User: What chemical problem does this site on the endoribonuclease YbeY from Cytomitobacter pose?

Reply: It mixes greasy side chains with charged groups, histidines and exposed strand backbone. A binder has to cover the nonpolar patches while giving the polar groups it buries partners to replace water. All structures and outcomes here are computed, and none is a measured affinity.

User: These are the sequences.

Target: MLSCTNMLIEIKPLPSYAKYWRITTANIPHSLQLAAEYAAKKAIAFKTHMHEQEIHLNVRCIDVRYMKYLNKKHRGKNKITNVLSFSSDVMPDDMKCTRILGDIFVCTKVIEDEALEADKNFEEHFIHMVAHGALHLIGYDHETEEQSKIMQDVEIKLLKTFNIQNPYKIND

Starting minibinder: PSSALLKLVILFQLYMRAPENIEDFEKEYRKLYSKLTPEQKEAFEKWKKKFKEQMKNAKIWGR

Edits are always to the binder, and each variant is compared with the running best. What does p.Tyr15Leu/p.Trp47Met do? Tyr15 touches target Tyr17, while Trp47 lies against target Val90, Met91 and Pro92, hydrogen-bonding to the Val90 backbone.

Reply: Predicted binding is about the same, so the starting design stays. Leu15 has no steady partner, and Met47 keeps the packing without the hydrogen bond. Nonpolar cover seems enough for this target loop.

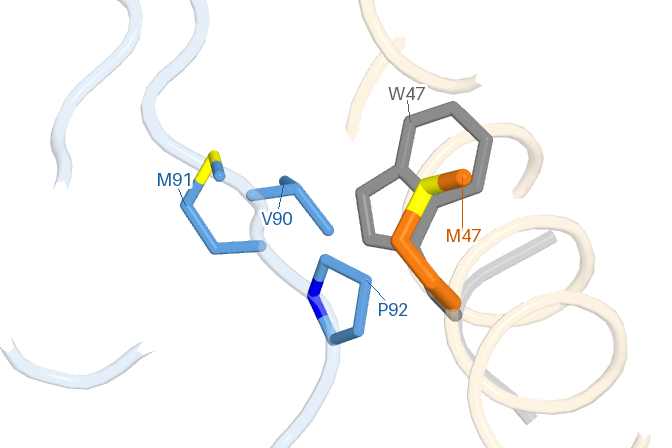
Binder edit p.Trp47Met beside Val90, Met91 and Pro92, with the old side chain gray, the new one orange and target residues blue. Dashes in these pictures mark polar contacts in a single prediction; the text counts only contacts that most of the models share.

User: And p.Leu6Met/p.Trp61Phe? Leu6 touches target His56, Met95 and Ile100. Trp61 pairs with the target's Ser85 backbone, contacts Ser87 and Leu137, and hydrogen-bonds to His136 and Asp141.

Reply: The pair is predicted to be harmless, without gain. Met6 adds target Thr98. Phe61 loses the side-chain hydrogen bonds but keeps the backbone pairing and His136 packing, which may matter more.

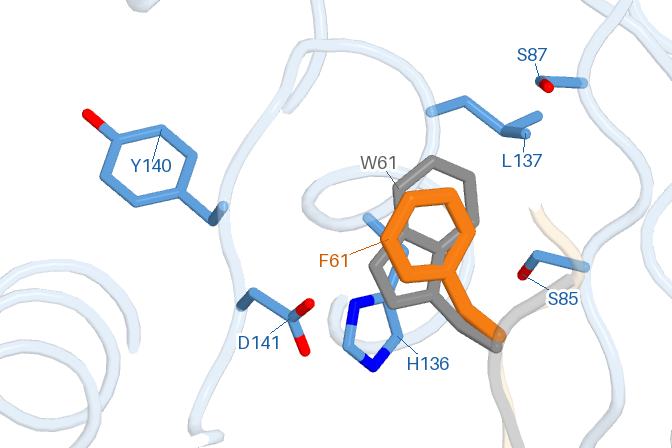
Binder edit p.Trp61Phe near target Ser85, His136 and Asp141.

User: p.Asp24Thr/p.Lys46Ala changes two residues that form salt bridges, to target Lys19 and Asp93 respectively. What follows?

Reply: The modelled interface holds level. Both bridges go, while Thr24 retains the contact with target Tyr17. Water probably compensates, as it often does for exposed ion pairs.

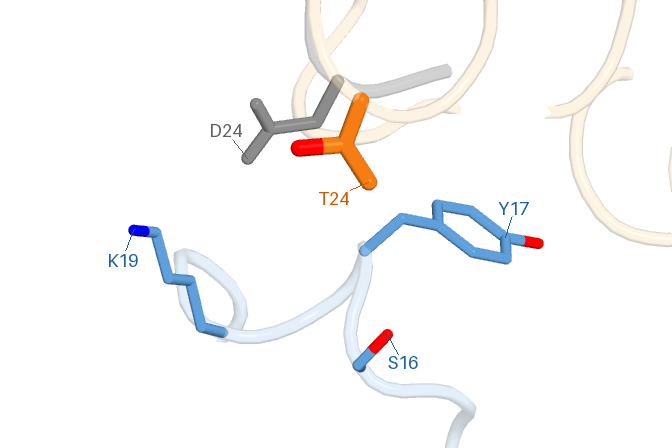
Binder edit p.Asp24Thr near target Tyr17 and Lys19.

User: What about p.Gln13Arg/p.Glu42Lys/p.Trp47Phe? Gln13 hydrogen-bonds to target Ser88, Glu42 has no steady partner, and Trp47 covers the target's Val90 loop.

Reply: It ties in silico. Phe47 keeps the packing, and Arg13 adds a salt bridge to target Asp103. However, binder Arg17 loses its bonds to target Ser87 and Ser88, so gains and losses may cancel.

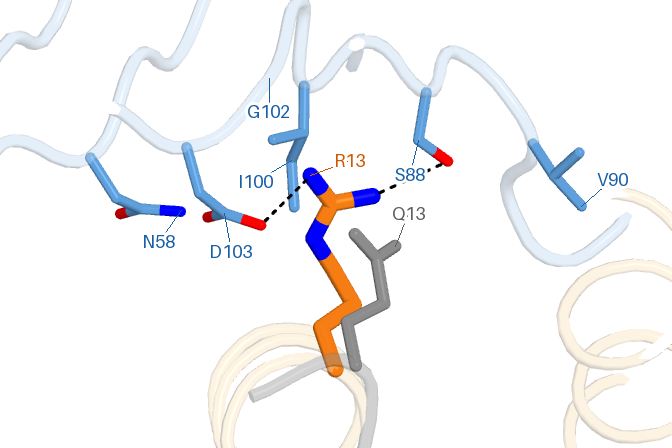
Binder edit p.Gln13Arg near target Ser88, Ile100 and Asp103.

User: In p.Ile10Arg/p.Glu20Ala/p.Asp24Ala, Ile10 starts against target Ile100, Glu20 hydrogen-bonds to target Trp21, and Asp24 pairs with target Lys19. How does it fare?

Reply: Predicted binding hardly moves. Arg10 reaches target Asp103 but also nears the positive Arg60, perhaps offsetting that attraction. The alanines give up both polar links, suggesting those are dispensable.

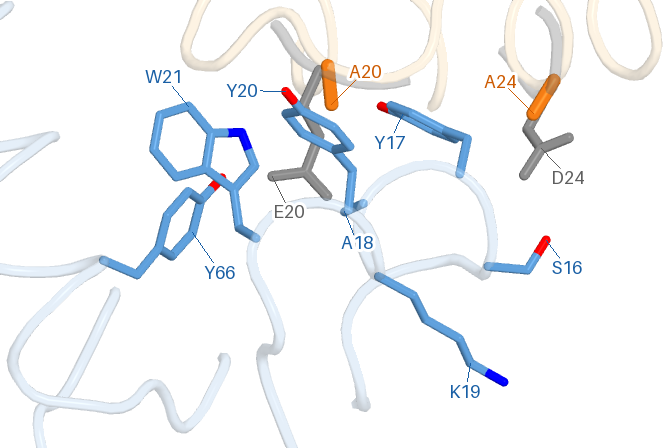
Binder edits p.Glu20Ala/p.Asp24Ala near target Tyr17, Lys19 and Trp21.

User: What of p.Trp61Lys/p.Arg63Leu? Trp61 rests on target His136 and Leu137. Arg63 touches target Asn82, Met129 and His132, with a backbone bond to Thr81.

Reply: This is a poorer predicted binder. Lys61 bridges to target Asp141 and Glu143, but binder Lys59 loses those same partners, and Leu63 touches only Asn82. The variant seems to give up packing for a mere exchange of salt bridges.

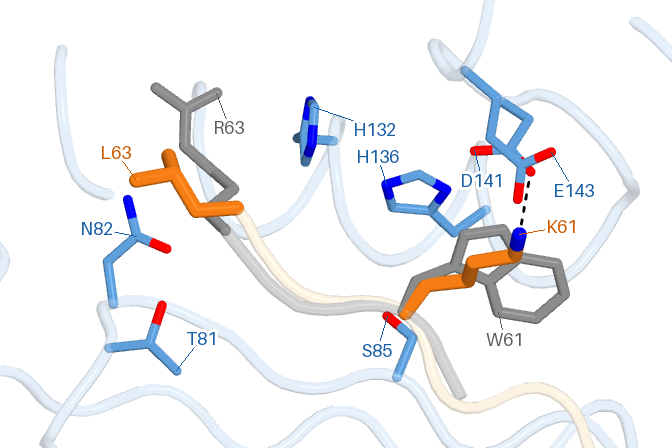
Binder edits p.Trp61Lys/p.Arg63Leu near target Asn82, His136, Asp141 and Glu143.

User: And p.Ala18Tyr/p.Glu20Lys/p.Asn21Met? These loop residues touch target Tyr66, Trp21 and Tyr17, respectively.

Reply: The modelled interface deteriorates, and no reliable binding arrangement emerges. Tyrosine might crowd the space alanine occupied, but there are no trustworthy contacts to confirm that.

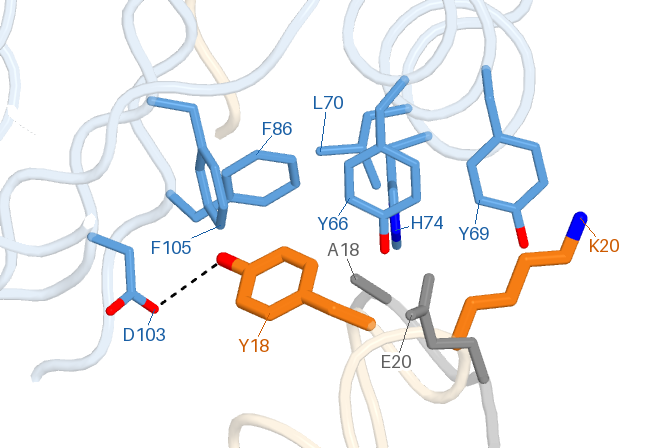
Binder edits p.Ala18Tyr/p.Glu20Lys with target Tyr66, Leu70 and Phe105.

User: How about p.Leu6Lys/p.Arg17Lys/p.Ile60Leu? Leu6 sits by target Ile100. Arg17 contacts target His74, Phe86, Ser87, Ser88 and Asp103, and Ile60 lies against target His74, Arg75 and Phe86.

Reply: It underperforms in silico, with its placement uncertain. Lys6 brings charge to a largely greasy patch, Lys17 lacks arginine's flat bonding group, and Leu60 branches differently. Any of these could be responsible.

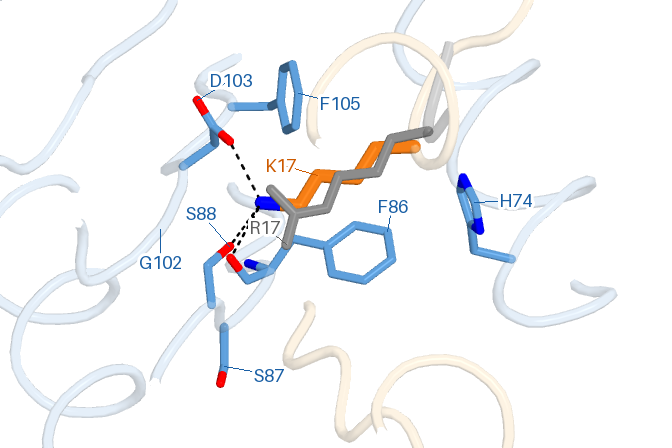
Binder edit p.Arg17Lys with target His74, Phe86 and Asp103.

User: What does p.Phe51Arg/p.Gly62Ile do? Phe51 only grazes target Val90, and Gly62 brushes target Arg75, Thr81, Val83 and Leu84.

Reply: The pair is predicted to be harmful, and the model cannot settle on a complex. Position 62 may have little room for a side chain, or Phe51 may support the binder's own fold.

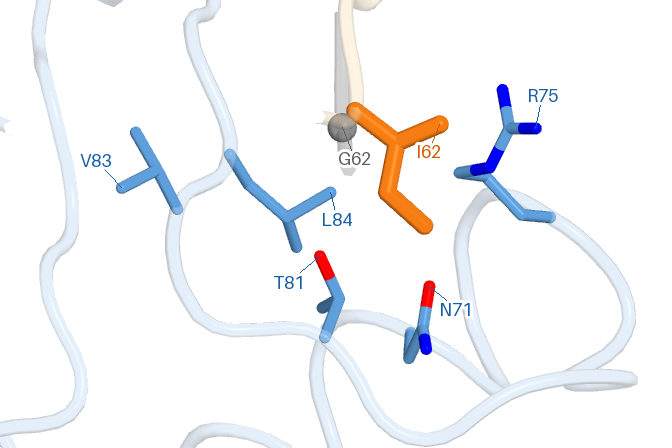
Binder edit p.Gly62Ile with target Arg75, Thr81, Val83 and Leu84.

User: Consider p.Leu14Ala/p.Arg17His/p.Arg63Asn. Leu14 touches target residues including Arg60 and Phe105, Arg17 bridges to target Asp103, and Arg63 reaches target Met129 and His132.

Reply: Predicted binding is comparable, so the starting design remains the running best. Ala14 loses most of its contact. His17 meets target Phe86 and Phe105 and hydrogen-bonds to Asp103, while Asn63 bonds to target Asn82 and His132. These may offset the lost packing.

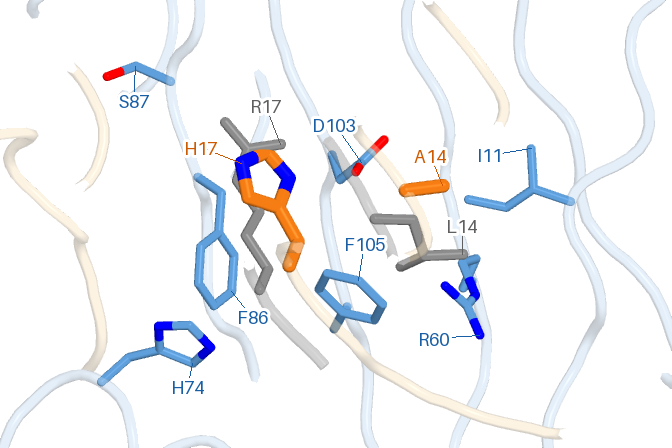
Binder edits p.Leu14Ala/p.Arg17His near target Arg60, Phe86, Asp103 and Phe105.

User: And p.Ile10Met/p.Ala43Ser/p.Arg63Asn? Ile10 touches target Ile100, Ala43 skims target Pro92 and Asp94, and Arg63 lies along target Asn82 and His132.

Reply: Predicted binding is stronger, and this becomes the running best. Met10 extends to target His56, Ser43 hydrogen-bonds to Asp94 and the Asp93 backbone, and Asn63 bonds to Asn82, His132 and His142. Short polar side chains plausibly suit these polar spots, though no edit can be credited alone.

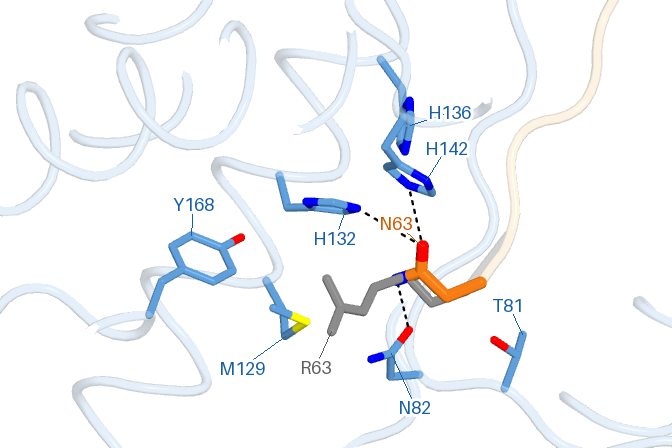
Binder edit p.Arg63Asn near target Asn82, His132 and His142.

User: On that background, what about p.Arg17Asp/p.Phe25Val? Arg17 bonds to target Ser87, Ser88 and Asp103, and Phe25 touches target Tyr17.

Reply: Predicted binding is weaker. Asp17 loses those bonds and puts a negative charge beside target Asp103, so repulsion is a likely contributor. Val25 also loses touch with the target.

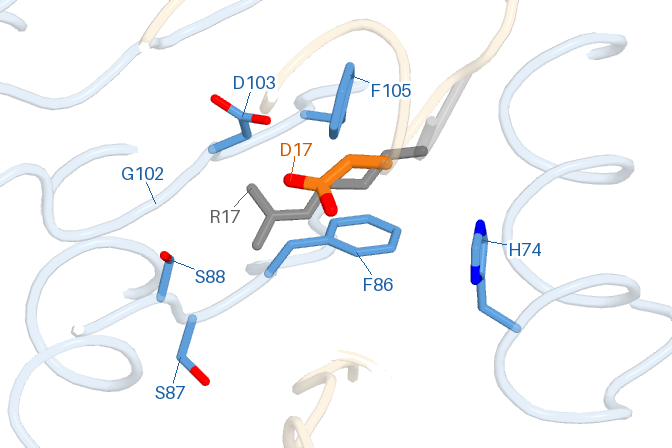
Binder edit p.Arg17Asp near target Ser87, Ser88 and Asp103.

User: What comes of p.Phe25Leu/p.Ala58Ile/p.Ile60Glu? Phe25 contacts target Tyr17, Ala58 has no regular partner, and Ile60 rests on target His74, Arg75 and Phe86.

Reply: It is a far poorer predicted binder, with no dependable docking. Burying glutamate against target Phe86 could be costly despite Arg75 nearby, although the other edits may share the blame.

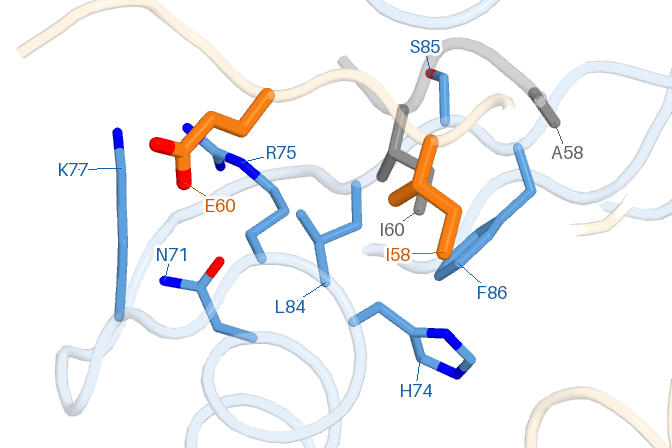
Binder edits p.Ala58Ile/p.Ile60Glu, overlaid on the earlier design's pose, with target His74, Arg75 and Phe86.

User: And p.Gln54Tyr/p.Ala58Gln? Gln54 hydrogen-bonds to target Asp89, while Ala58 makes no lasting contact.

Reply: The modelled interface improves, making this the running best. Tyr54 lies along target Ser87 through Val90 and hydrogen-bonds to Ser87, while Gln58 meets target Phe86. Binder Lys59 also gains backbone pairing with target Ser87. Together the edits appear to cover the strand's edge more fully while satisfying its polar groups.

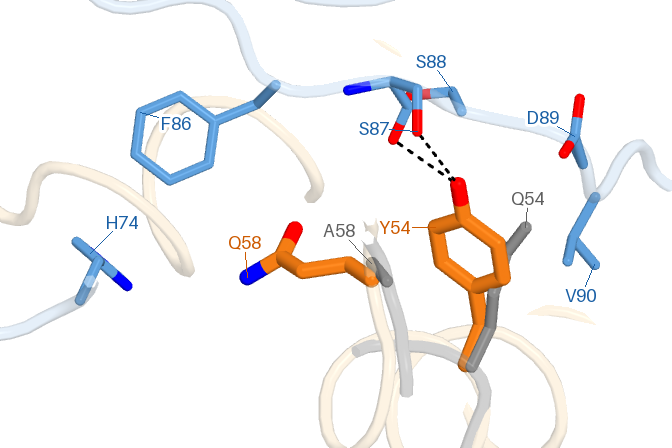
Binder edits p.Gln54Tyr/p.Ala58Gln beside target Phe86 through Val90.

User: How does p.Leu14Gln/p.Trp61Phe/p.Gly62Ser compare? Leu14 touches target Phe105, Trp61 covers target His136 and Leu137, and Gly62 lightly contacts target Arg75 and Thr81.

Reply: It underperforms in silico despite new hydrogen bonds, from Gln14 to target Arg60 and from Ser62 to target Arg75 and Thr81. Packing on Phe105 and Leu137 disappears, as does binder Asn63's backbone bond to Thr81. Phe61 was tolerated earlier, so suspicion leans toward polarity at 14 or crowding at 62.

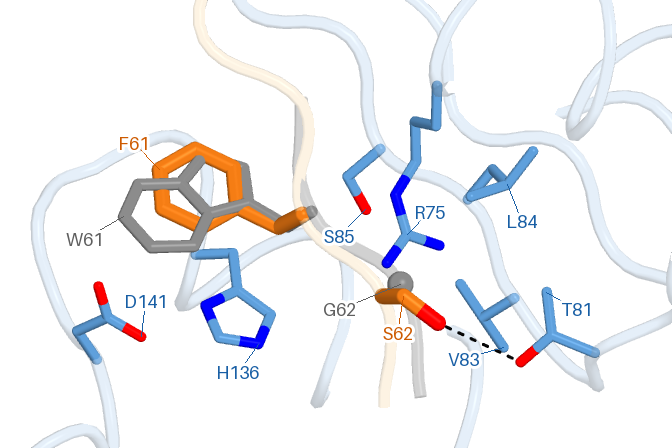
Binder edits p.Trp61Phe/p.Gly62Ser near target Arg75, Thr81, Ser85 and His136.

User: What about p.Val9Phe/p.Lys59His/p.Asn63Leu? Val9 touches target Pro92 and Ile100, Lys59 pairs with the target's Ser87 backbone, and Asn63 bonds to target Thr81, Asn82 and His132.

Reply: The combination is predicted to be harmful. Phe9 adds target Met95 and His59 keeps the pairing, but Leu63 trades its three partners for a backbone bond to target Arg75. Both variants carrying Leu63 fall behind, suggesting this spot prefers a polar side chain.

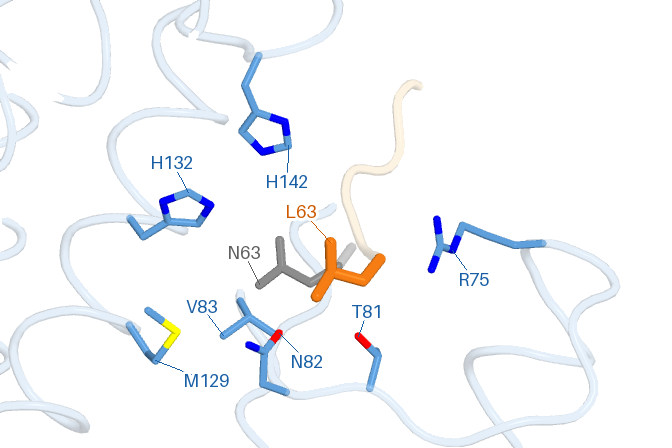
Binder edit p.Asn63Leu near target Arg75, Asn82 and His132.

User: And p.Arg17His/p.Glu42Lys? Arg17 touches target Phe86 and bonds to Ser87, Ser88 and Asp103, while Glu42 has no steady partner.

Reply: It outperforms the running best in silico and replaces it. His17 contacts target Phe86 and Phe105 and hydrogen-bonds to Asp103. Binder Tyr54 and Gln58 gain bonds to the target's Ser88 and Ser87 backbones, perhaps taking over arginine's role. Lys42 has no steady contact, but a longer-range charge effect remains possible. Each edit appeared earlier in a neutral variant, so context seems to matter.

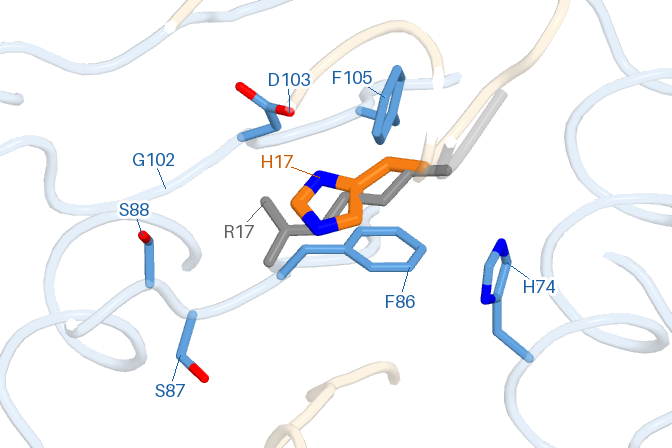
Binder edit p.Arg17His near target Phe86, Asp103 and Phe105.

User: Which design is best overall?

Reply: That one, carrying p.Ile10Met/p.Arg17His/p.Glu42Lys/p.Ala43Ser/p.Gln54Tyr/p.Ala58Gln/p.Arg63Asn. It is a far better predicted binder than the start, with a confidently modelled interface.

Final sequence: PSSALLKLVMLFQLYMHAPENIEDFEKEYRKLYSKLTPEQKKSFEKWKKKFKEYMKNQKIWGN

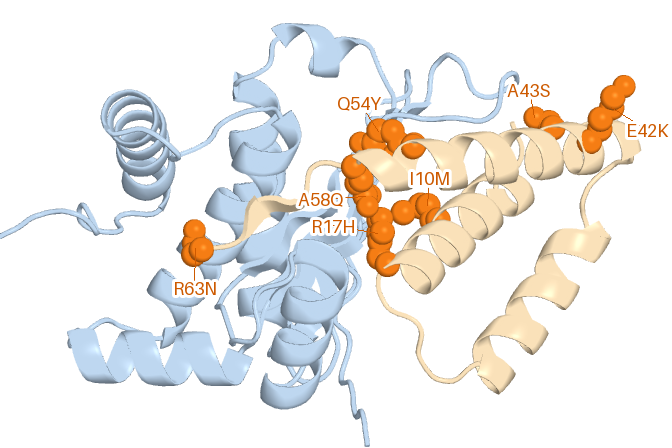
The whole final complex, with the target pale blue, the binder pale orange and side chains that differ from the start as orange spheres.

User: What does this target want from a binder?

Reply: The predictions favor backbone pairing from binder positions 59 and 61 to target Ser87 and Ser85, with Ile60 against target Phe86, an aromatic ring at 61 and glycine at 62. Tyr54 and Gln58 extend that cover, and polar Asn63 suits target Asn82 and His132.

On the binder's first helix, they favor nonpolar residues at 6, 9 and 10 around target Ile100, leucine at 14, and histidine or arginine at 17 to meet both Phe86 and Asp103. The target's Val90 loop accepts varied large nonpolar residues at 47, with Ser43 bonding to Asp94 nearby.

Since the edits came in groups, the warnings are inferences: avoid acid at 17, charge at 6, 60 or 61, bulk at 18 or 62, and leucine at 63. The salt bridges from 24 and 46 appear to count for less than close packing and satisfied backbone hydrogen bonds.